Biochemist: The target is a type II toxin-antitoxin system PemK/MazF family toxin from Corynebacterium.

Target sequence: MSTSLRPGQIVWVNLSPTSGKEQAGYRPAVVISGPTYLEVVTDLAVVVPVTRTGQGWENHVKLAALESWAMTEQVRTIARSRITRISGTVTPEELRSIRRWVIDLIDEPPTR

Starting nanobody, numbered sequentially along the chain: EVQLVESGGGLVQAGGSLRLSCVASGITISNNVMAWYRQPPGNERDWVATIDGDRTMYADSVKGRFTVSRDNAKNTLYLQMNSLEPEDTATYYCWDWRNDIWGQGTLVTVSS

Here is the predicted structure of the unmutated complex.
């Protein structure tokens, strides 16, 4: 049985070019979609691209083993056919931090 | 001490060909993820091609016209550019993911 994707895995992907400041090119990304999503929606995965260039942004989560940063504002859904290999797994703490930032960028609480 | 040096740029007429070289020193390029990027005048740096082991990947705009390769014995990355068009005019950079190092670039000008 081939290895299925799991949350926190680091995958190498060809990200299609898009307009503007979106990250393009071949690079690592962290799988952040949950295990039920991954089991049911077998053609897709939700990922956060990784960069080697530290810019000091609070929402760029440092990945210690890779000396790199997960750019949470660039979360995207990709076709699994774009994945060429799996190269590792982030720590549970890193995954939690990445997911928290993605949620916070989408679900801003009301001002009170 | 660690350097990437691009060469082979120049002026060429549309429809022509050039081969760019990127000589690495201080690192071994075998089994590294390495890429070519280009920066058209007045524009942002765009991804062109990546080599990852035996895998090669290309931006849609160059697919079928450009070929990335490497010669491990010479520690050199190549970009063969065929059927050049004026929109291929740019400064071309090689890049190494592992060390996050860029070359200084080589200018390619394609005249109509």
């Amino acid at each position: 049985m081939s290895t299925s994707l799991r949350p926190g895995q680091i995958v190498w992907v060809n990200l299609s070019p898009t307009s503007g400041k979106e990250q393009a090119g071949y690079r690592p990304a962290v799988v952040i979609s949950g295990p039920t999503y991954l089991e049911v929606v077998t053609d897709l995965a939700v990922v956060v691209p990784v960069t080697r260039t530290g810019q000091g942004w609070e929402n760029h989560v440092k990945l210690a083993a890779l000396e790199s940063w997960a750019m949470t504002e660039q979360v995207r859904t990709i076709a699994r056919s774009r994945i060429t290999r799996i190269s590792g797994t982030v720590t549970p703490e890193e995954l939690r931090s990445i997911r928290r930032w993605v949620i916070d960028l989408i679900d801003e609480p009301p001002t009170r | 001490e660690v350097q990437l040096v691009e060469s082979g740029g120049g002026l060429v007429q549309a429809g022509g060909s050039l081969r760019l070289s990127c000589v690495a020193s201080g690192i071994t390029i075998s089994n590294n993820v390495m890429a070519w990027y280009r920066q058209p005048p007045g524009n942002e740096r765009d991804w062109v091609a990546t080599i990852d082991g035996d895998r090669t990947m290309y931006a849609d705009s160059v697919k079928g016209r450009f070929t990335v390769s490497r010669d491990n014995a010479k520690n050199t990355l190549y970009l063969q550019m065929n059927s050049l068009e004026p929109e291929d005019t740019a400064t071309y950079y090689c890049w190494d993911w592992r060390n996050d190092i860029w070359g200084q670039g080589t200018l390619v000008t394609v005249s109509s």

Structural biologist: All the structures and binding outcomes here come from computation, and none is a measurement.

Biochemist: What happens when the binder's Arg98, in CDR3, goes to Glu?

Structural biologist: Predicted affinity is higher. Arg98 makes a backbone hydrogen bond to the target's Arg52, whereas Glu98 only grazes that residue, and the binder's Trp95 now packs against it. The gain may come from replacing a positive charge beside an arginine with a negative one. This becomes the working design.

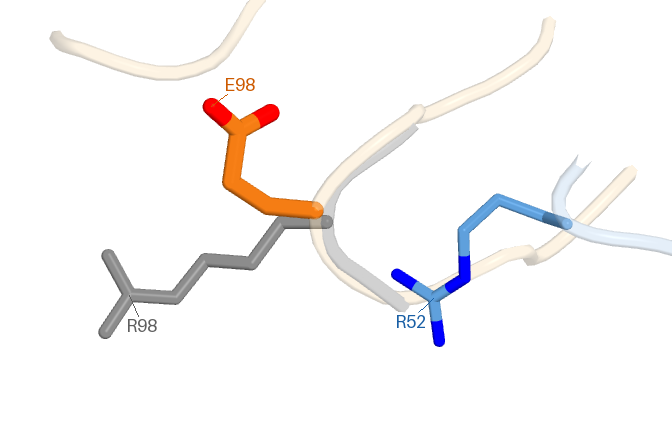
Arg98 to Glu beside target Arg52, with the old side chain gray, the new one orange and the target blue. Only one of the repeated predictions is pictured each time, with dashes for its possible hydrogen bonds; some don't hold up in repeat predictions, and the text doesn't count them.

Biochemist: And Trp97 to Tyr, next door?

Structural biologist: Computed binding goes down sharply. Trp97 lies against the target's Trp12, Pro28, Val50, Thr51 and Arg52, and its backbone hydrogen-bonds to Arg52. With Tyr there is no reliable pose. In this setting, the smaller ring may cover too little of that patch, so Trp stays.

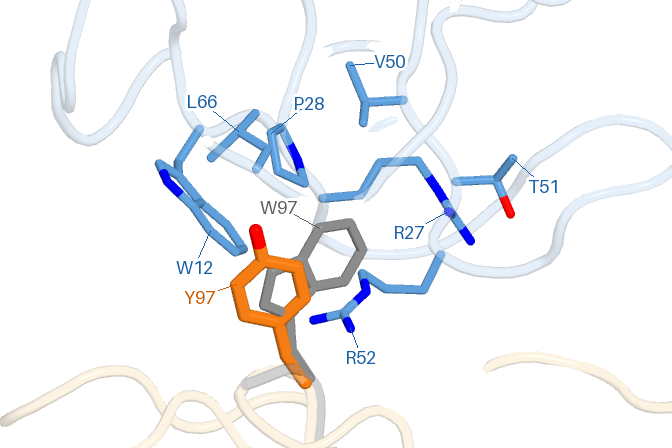
Trp97 to Tyr, overlaid on the earlier pose, near target Trp12, Pro28, Val50, Thr51 and Arg52.

Biochemist: In CDR2, what about Thr50 to Glu with Asp52 to Arg?

Structural biologist: The pair is predicted to bind far worse. Both original residues pack on the target's Tyr26, and Asp52 also hydrogen-bonds to it and forms a salt bridge with the target's Arg85. The variant cannot be placed with confidence. An arginine facing Arg85 could be repelled, but either substitution might be responsible.

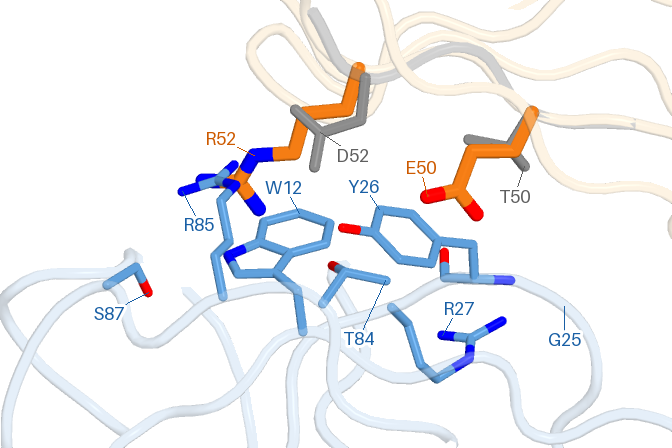
Thr50 to Glu and Asp52 to Arg, overlaid on the earlier pose, near target Tyr26, Thr84 and Arg85.

Biochemist: How does Thr50 to Leu do by itself?

Structural biologist: It is predicted to weaken binding greatly, and the pose becomes uncertain. Leucine is larger and lacks threonine's hydroxyl, so perhaps the spot against the target's Tyr26 suits only a compact side chain.

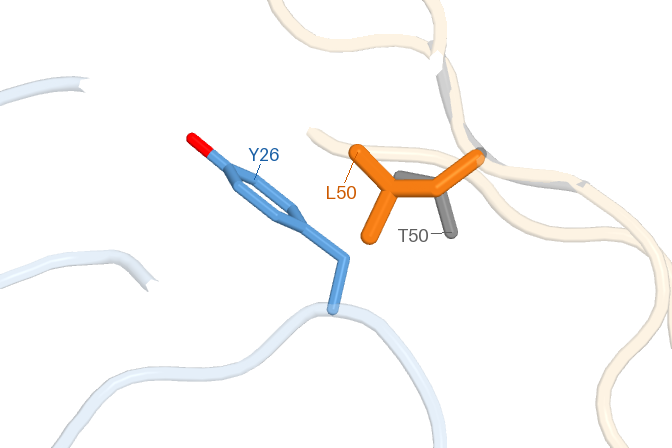
Thr50 to Leu, overlaid on the earlier pose, beside target Tyr26.

Biochemist: What does Arg55 to His do, also in CDR2?

Structural biologist: Predicted affinity is lower. Arg55 packs on the target's Thr84 and hydrogen-bonds to its backbone, while the shorter histidine hardly reaches it. Arg55 starts out near the like charge of the target's Arg85, but its reach seems to outweigh that drawback. The working design keeps it.

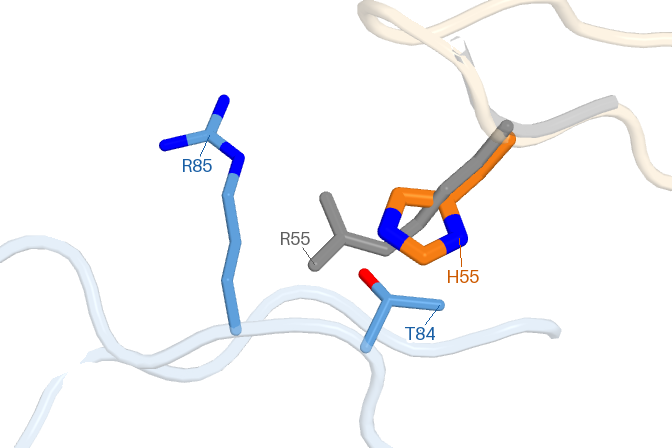
Arg55 to His near target Thr84 and Arg85.

Biochemist: And Asp52 to Asn?

Structural biologist: That design is far inferior by the score, with no dependable pose. Asparagine is about the same size and can still make hydrogen bonds, but it cannot form a salt bridge with the target's Arg85. This suggests that the negative charge matters.

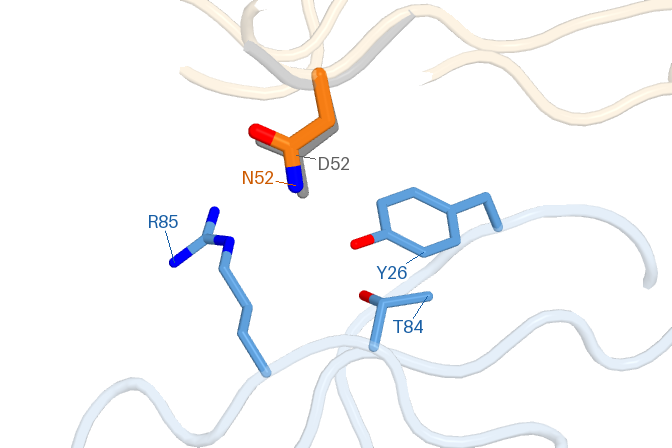
Asp52 to Asn, overlaid on the earlier pose, near target Tyr26, Thr84 and Arg85.

Biochemist: Suppose Asp52 goes to Trp and Trp97 to Gln.

Structural biologist: Computed binding drops steeply, and no convincing complex emerges. The binder gives up both the acid that pairs with the target's Arg85 and the ring that lies on its Trp12 and Pro28. Either loss could be enough.

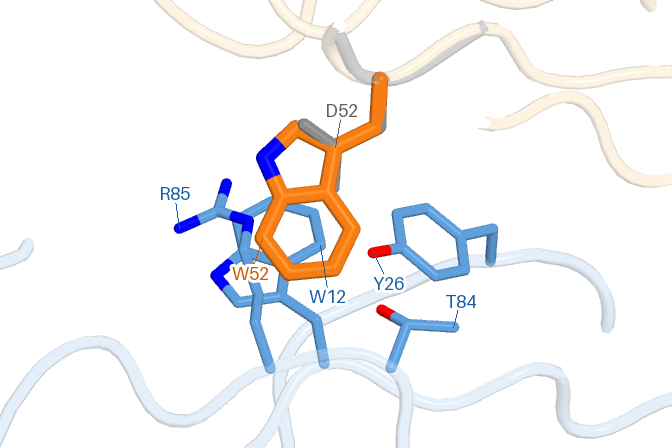
Asp52 to Trp, overlaid on the earlier pose, near target Trp12, Tyr26, Thr84 and Arg85.

Biochemist: What about Thr50 to Glu together with Asp52 to Glu?

Structural biologist: Predicted affinity is much lower, and the placement is unreliable. Position 52 stays acidic, but both side chains grow longer where the originals rest on the target's Tyr26. Crowding or repulsion between the two acids is plausible, though their effects cannot be separated.

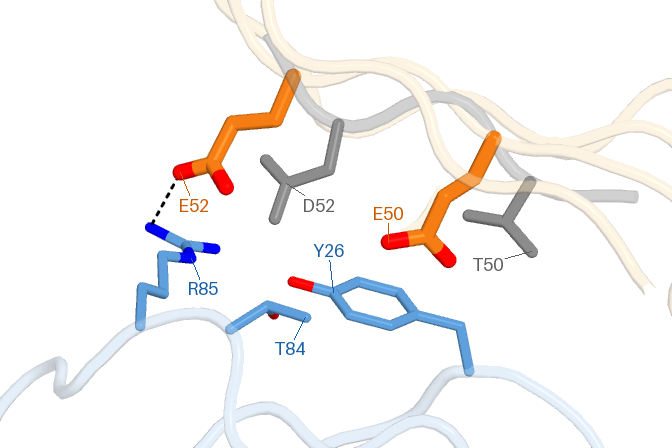
Thr50 to Glu and Asp52 to Glu near target Tyr26, Thr84 and Arg85.

Biochemist: Back in CDR3, how does Asn99 to Glu fare?

Structural biologist: It is predicted to bind worse. Either residue only brushes the target's Arg52, so the contacts do not explain the difference. The working design still carries just Arg98 to Glu.

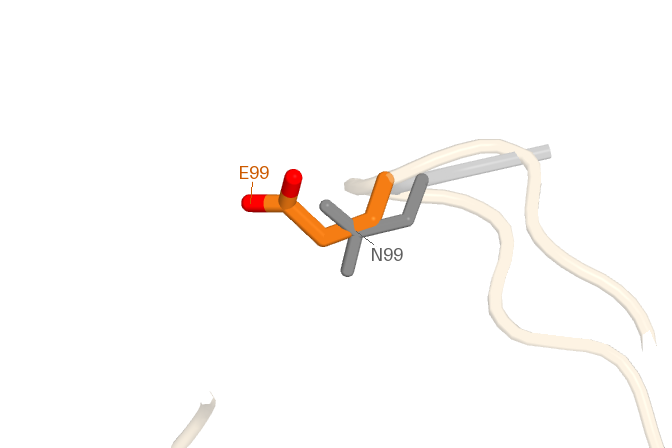
Asn99 to Glu, with no target residue close enough to be drawn.

Biochemist: And Trp97 to Tyr combined with Asp100 to Glu?

Structural biologist: Together they are predicted to strengthen binding greatly, and this becomes the working design. Asp100 merely packs on the target's Arg52. Glu100, one carbon longer, forms a salt bridge with the target's Arg27, hydrogen-bonds to its Thr51 and Thr53, and packs on Thr51. Tyr97 keeps the target's Trp12, Pro28 and Arg52 and adds Arg27, but loses Val50, Thr51 and the backbone hydrogen bond.

The pose shifts too. The binder's framework Tyr37 now packs on the target's Leu15 and Pro17 and hydrogen-bonds to the Leu15 backbone. Meanwhile, binder Trp47 leaves target Ser16 and Gly25, and binder Asp52 loses its hydrogen bond to Tyr26. Since Tyr97 does badly with Asp100, it appears to depend on Glu100. Whether Glu100 would help alongside Trp97 is unknown.

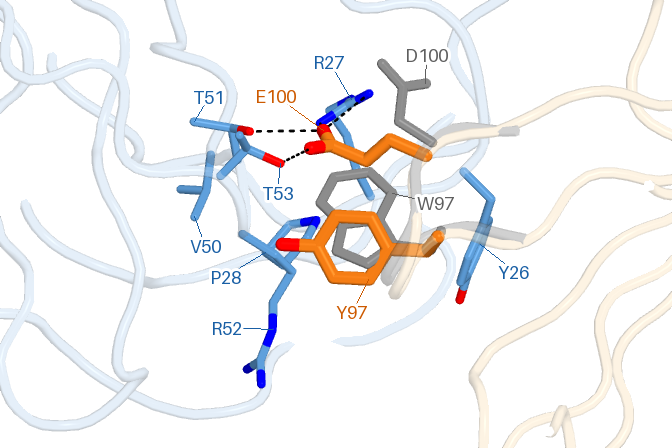
Trp97 to Tyr and Asp100 to Glu, with the old binder overlaid on the new pose, near target Arg27, Pro28, Thr51, Arg52 and Thr53.

Biochemist: From there, what does Glu100 to Asn do?

Structural biologist: Computed binding goes down. Asn100 packs on the target's Arg52 and hydrogen-bonds to its backbone, but the links to Arg27, Thr51 and Thr53 are gone. The pose moves again: binder Tyr37 loses target Leu15 and Pro17, while binder Trp47 regains Gly25 and Asp52 regains Tyr26. With Asp and Asn both falling short beside Tyr97, glutamate probably contributes reach as well as charge, and it stays.

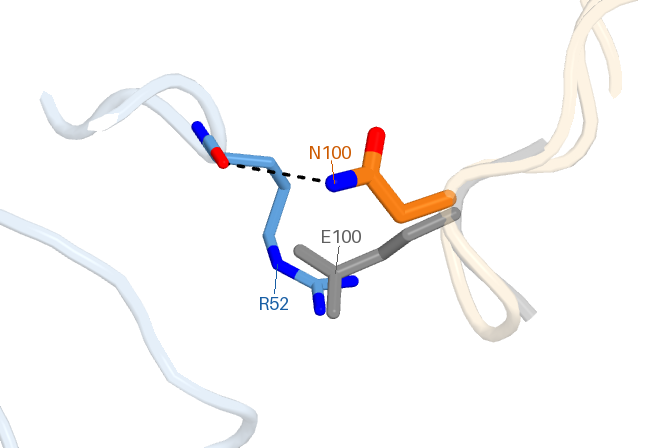
Glu100 to Asn, with the old binder overlaid on the new pose, beside target Arg52.

Biochemist: What about Tyr97 to Phe with Glu100 to Val?

Structural biologist: That design is predicted to bind much worse and has no trustworthy pose. Phenylalanine keeps the ring without its hydroxyl, and valine can make neither the salt bridge to the target's Arg27 nor the side-chain hydrogen bonds to its threonines. Losing those is a likely cause, although Phe97 may contribute.

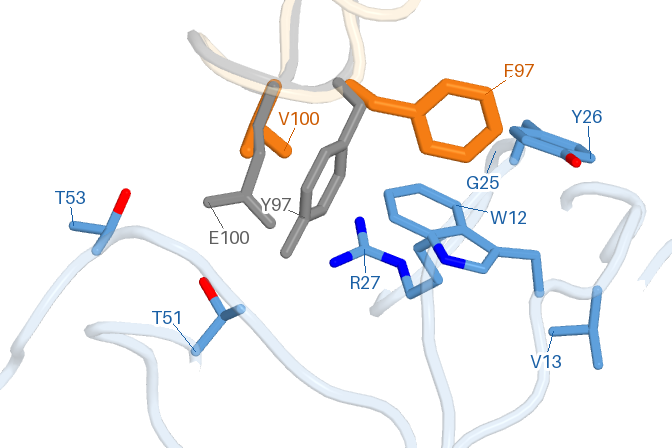
Tyr97 to Phe and Glu100 to Val, overlaid on the earlier pose, near target Trp12, Arg27, Thr51 and Thr53.

Biochemist: And Thr50 to Leu with Asp52 to Tyr?

Structural biologist: Predicted affinity falls a long way, and the binder's position is uncertain. In the working design, Thr50 still rests on the target's Tyr26 and Asp52 still pairs with its Arg85. Added bulk and lost charge could both hurt, consistent with the earlier substitutions here.

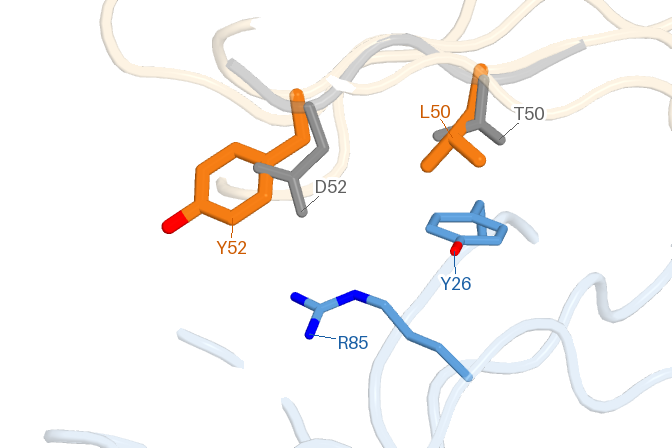
Thr50 to Leu and Asp52 to Tyr, overlaid on the earlier pose, near target Tyr26 and Arg85.

Biochemist: How about Val33 to Trp, in CDR1, plus Arg55 to Gln?

Structural biologist: The pair is markedly inferior by the score, without a credible pose. Val33 sits against the target's Trp12 and Tyr26, where tryptophan may be too big. Arg55 now packs on the target's Arg85 despite their like charges. Glutamine would remove that repulsion, but any benefit is hidden in the combined result.

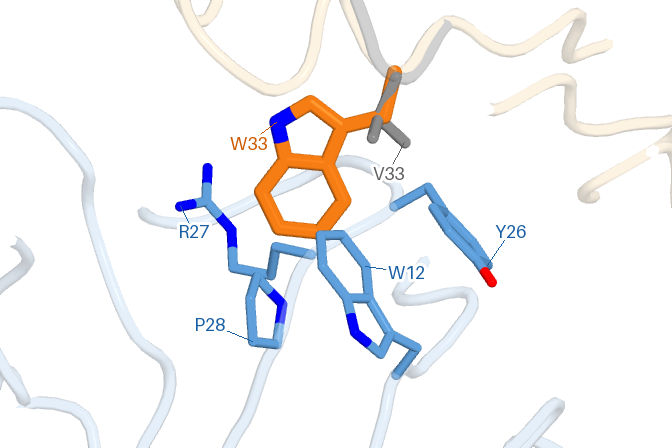
Val33 to Trp, overlaid on the earlier pose, near target Trp12, Tyr26, Arg27 and Pro28.

Biochemist: And Val33 to Ala with Tyr97 to Phe?

Structural biologist: Computed binding goes far down, and the complex is poorly defined. Both original residues touch the target's Trp12, and both substitutions remove atoms. Alanine might leave a gap, or the tyrosine hydroxyl might matter; this design cannot tell us which.

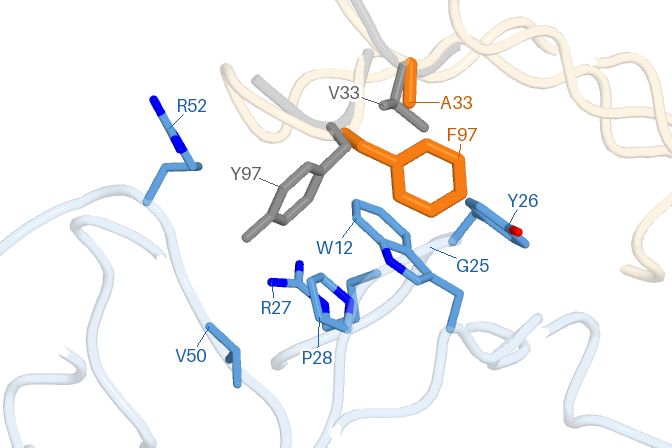
Val33 to Ala and Tyr97 to Phe, overlaid on the earlier pose, near target Trp12, Tyr26, Arg27 and Pro28.

Biochemist: What happens with Asp52 to Ser?

Structural biologist: It is predicted to weaken binding severely, leaving no reliable pose. Asp52's remaining contact is the salt bridge with the target's Arg85, which neutral serine cannot supply. As with asparagine, the missing charge is the likely explanation.

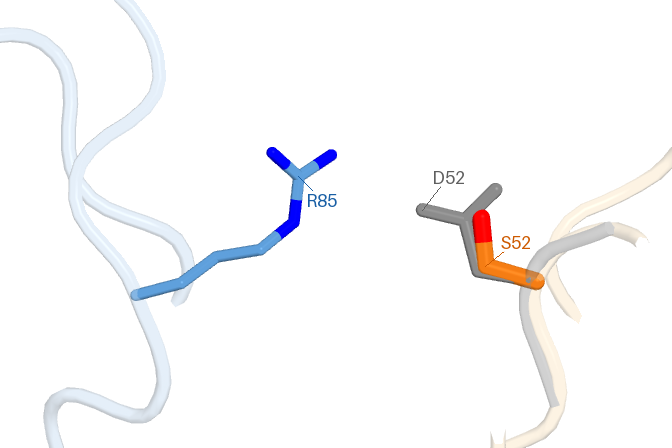
Asp52 to Ser, overlaid on the earlier pose, beside target Arg85.

Biochemist: And Tyr97 to His?

Structural biologist: Predicted affinity is far lower, and the binder cannot be placed with any certainty. Histidine's smaller, more polar ring may be a poor replacement against the target's Trp12, Arg27, Pro28 and Arg52. Tyr97 stays.

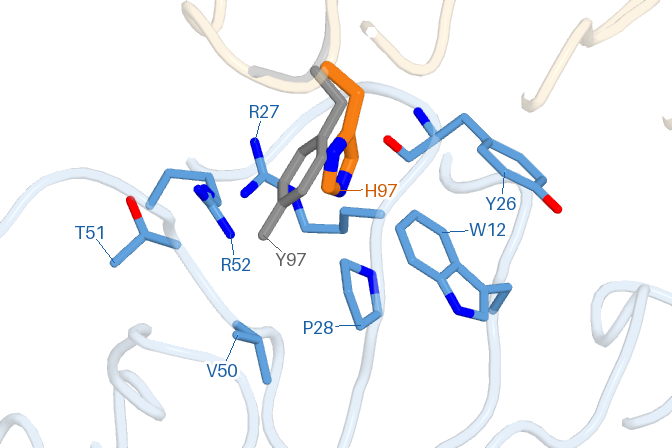
Tyr97 to His, overlaid on the earlier pose, near target Trp12, Arg27, Pro28 and Arg52.

Biochemist: Which design is best overall?

Structural biologist: The one carrying Trp97 to Tyr, Arg98 to Glu and Asp100 to Glu. It is predicted to bind far better than the starting nanobody, with a confidently modelled interface.

Final sequence: EVQLVESGGGLVQAGGSLRLSCVASGITISNNVMAWYRQPPGNERDWVATIDGDRTMYADSVKGRFTVSRDNAKNTLYLQMNSLEPEDTATYYCWDYENEIWGQGTLVTVSS

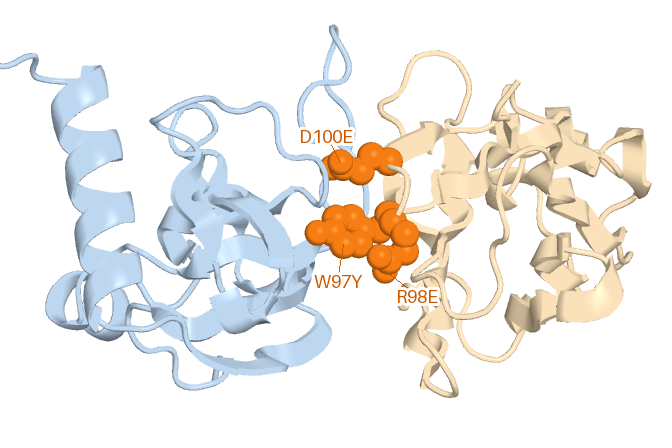
The whole final complex, with the target pale blue, the binder pale orange and the side chains that differ from the start as orange spheres.

Biochemist: So what does this target want from a binder?

Structural biologist: The predictions favor acids placed to meet its arginines. In the final model, binder Asp52 pairs with target Arg85, Glu98 with Arg52, and Glu100 with Arg27 while also hydrogen-bonding to Thr51 and Thr53. They also favor a large aromatic at binder position 97 against target Trp12 and Pro28: Trp beats Tyr alongside Asp100, but Tyr with Glu100 does best.

Compact Val33 and Thr50 on the binder cover the target's Tyr26, though Val33 is only varied in pairs, and the long Arg55 is preferred to His. Binder Tyr37, Arg45, Trp47, Met57, Trp95 and Trp102 complete the interface, but are never varied.

The predictions argue against neutralizing binder position 52, enlarging position 50, putting His at 97, or shortening Glu100 beside Tyr97. Nor do they favor negative charge everywhere: Glu at position 99, which finds no salt-bridge partner, lowers predicted affinity.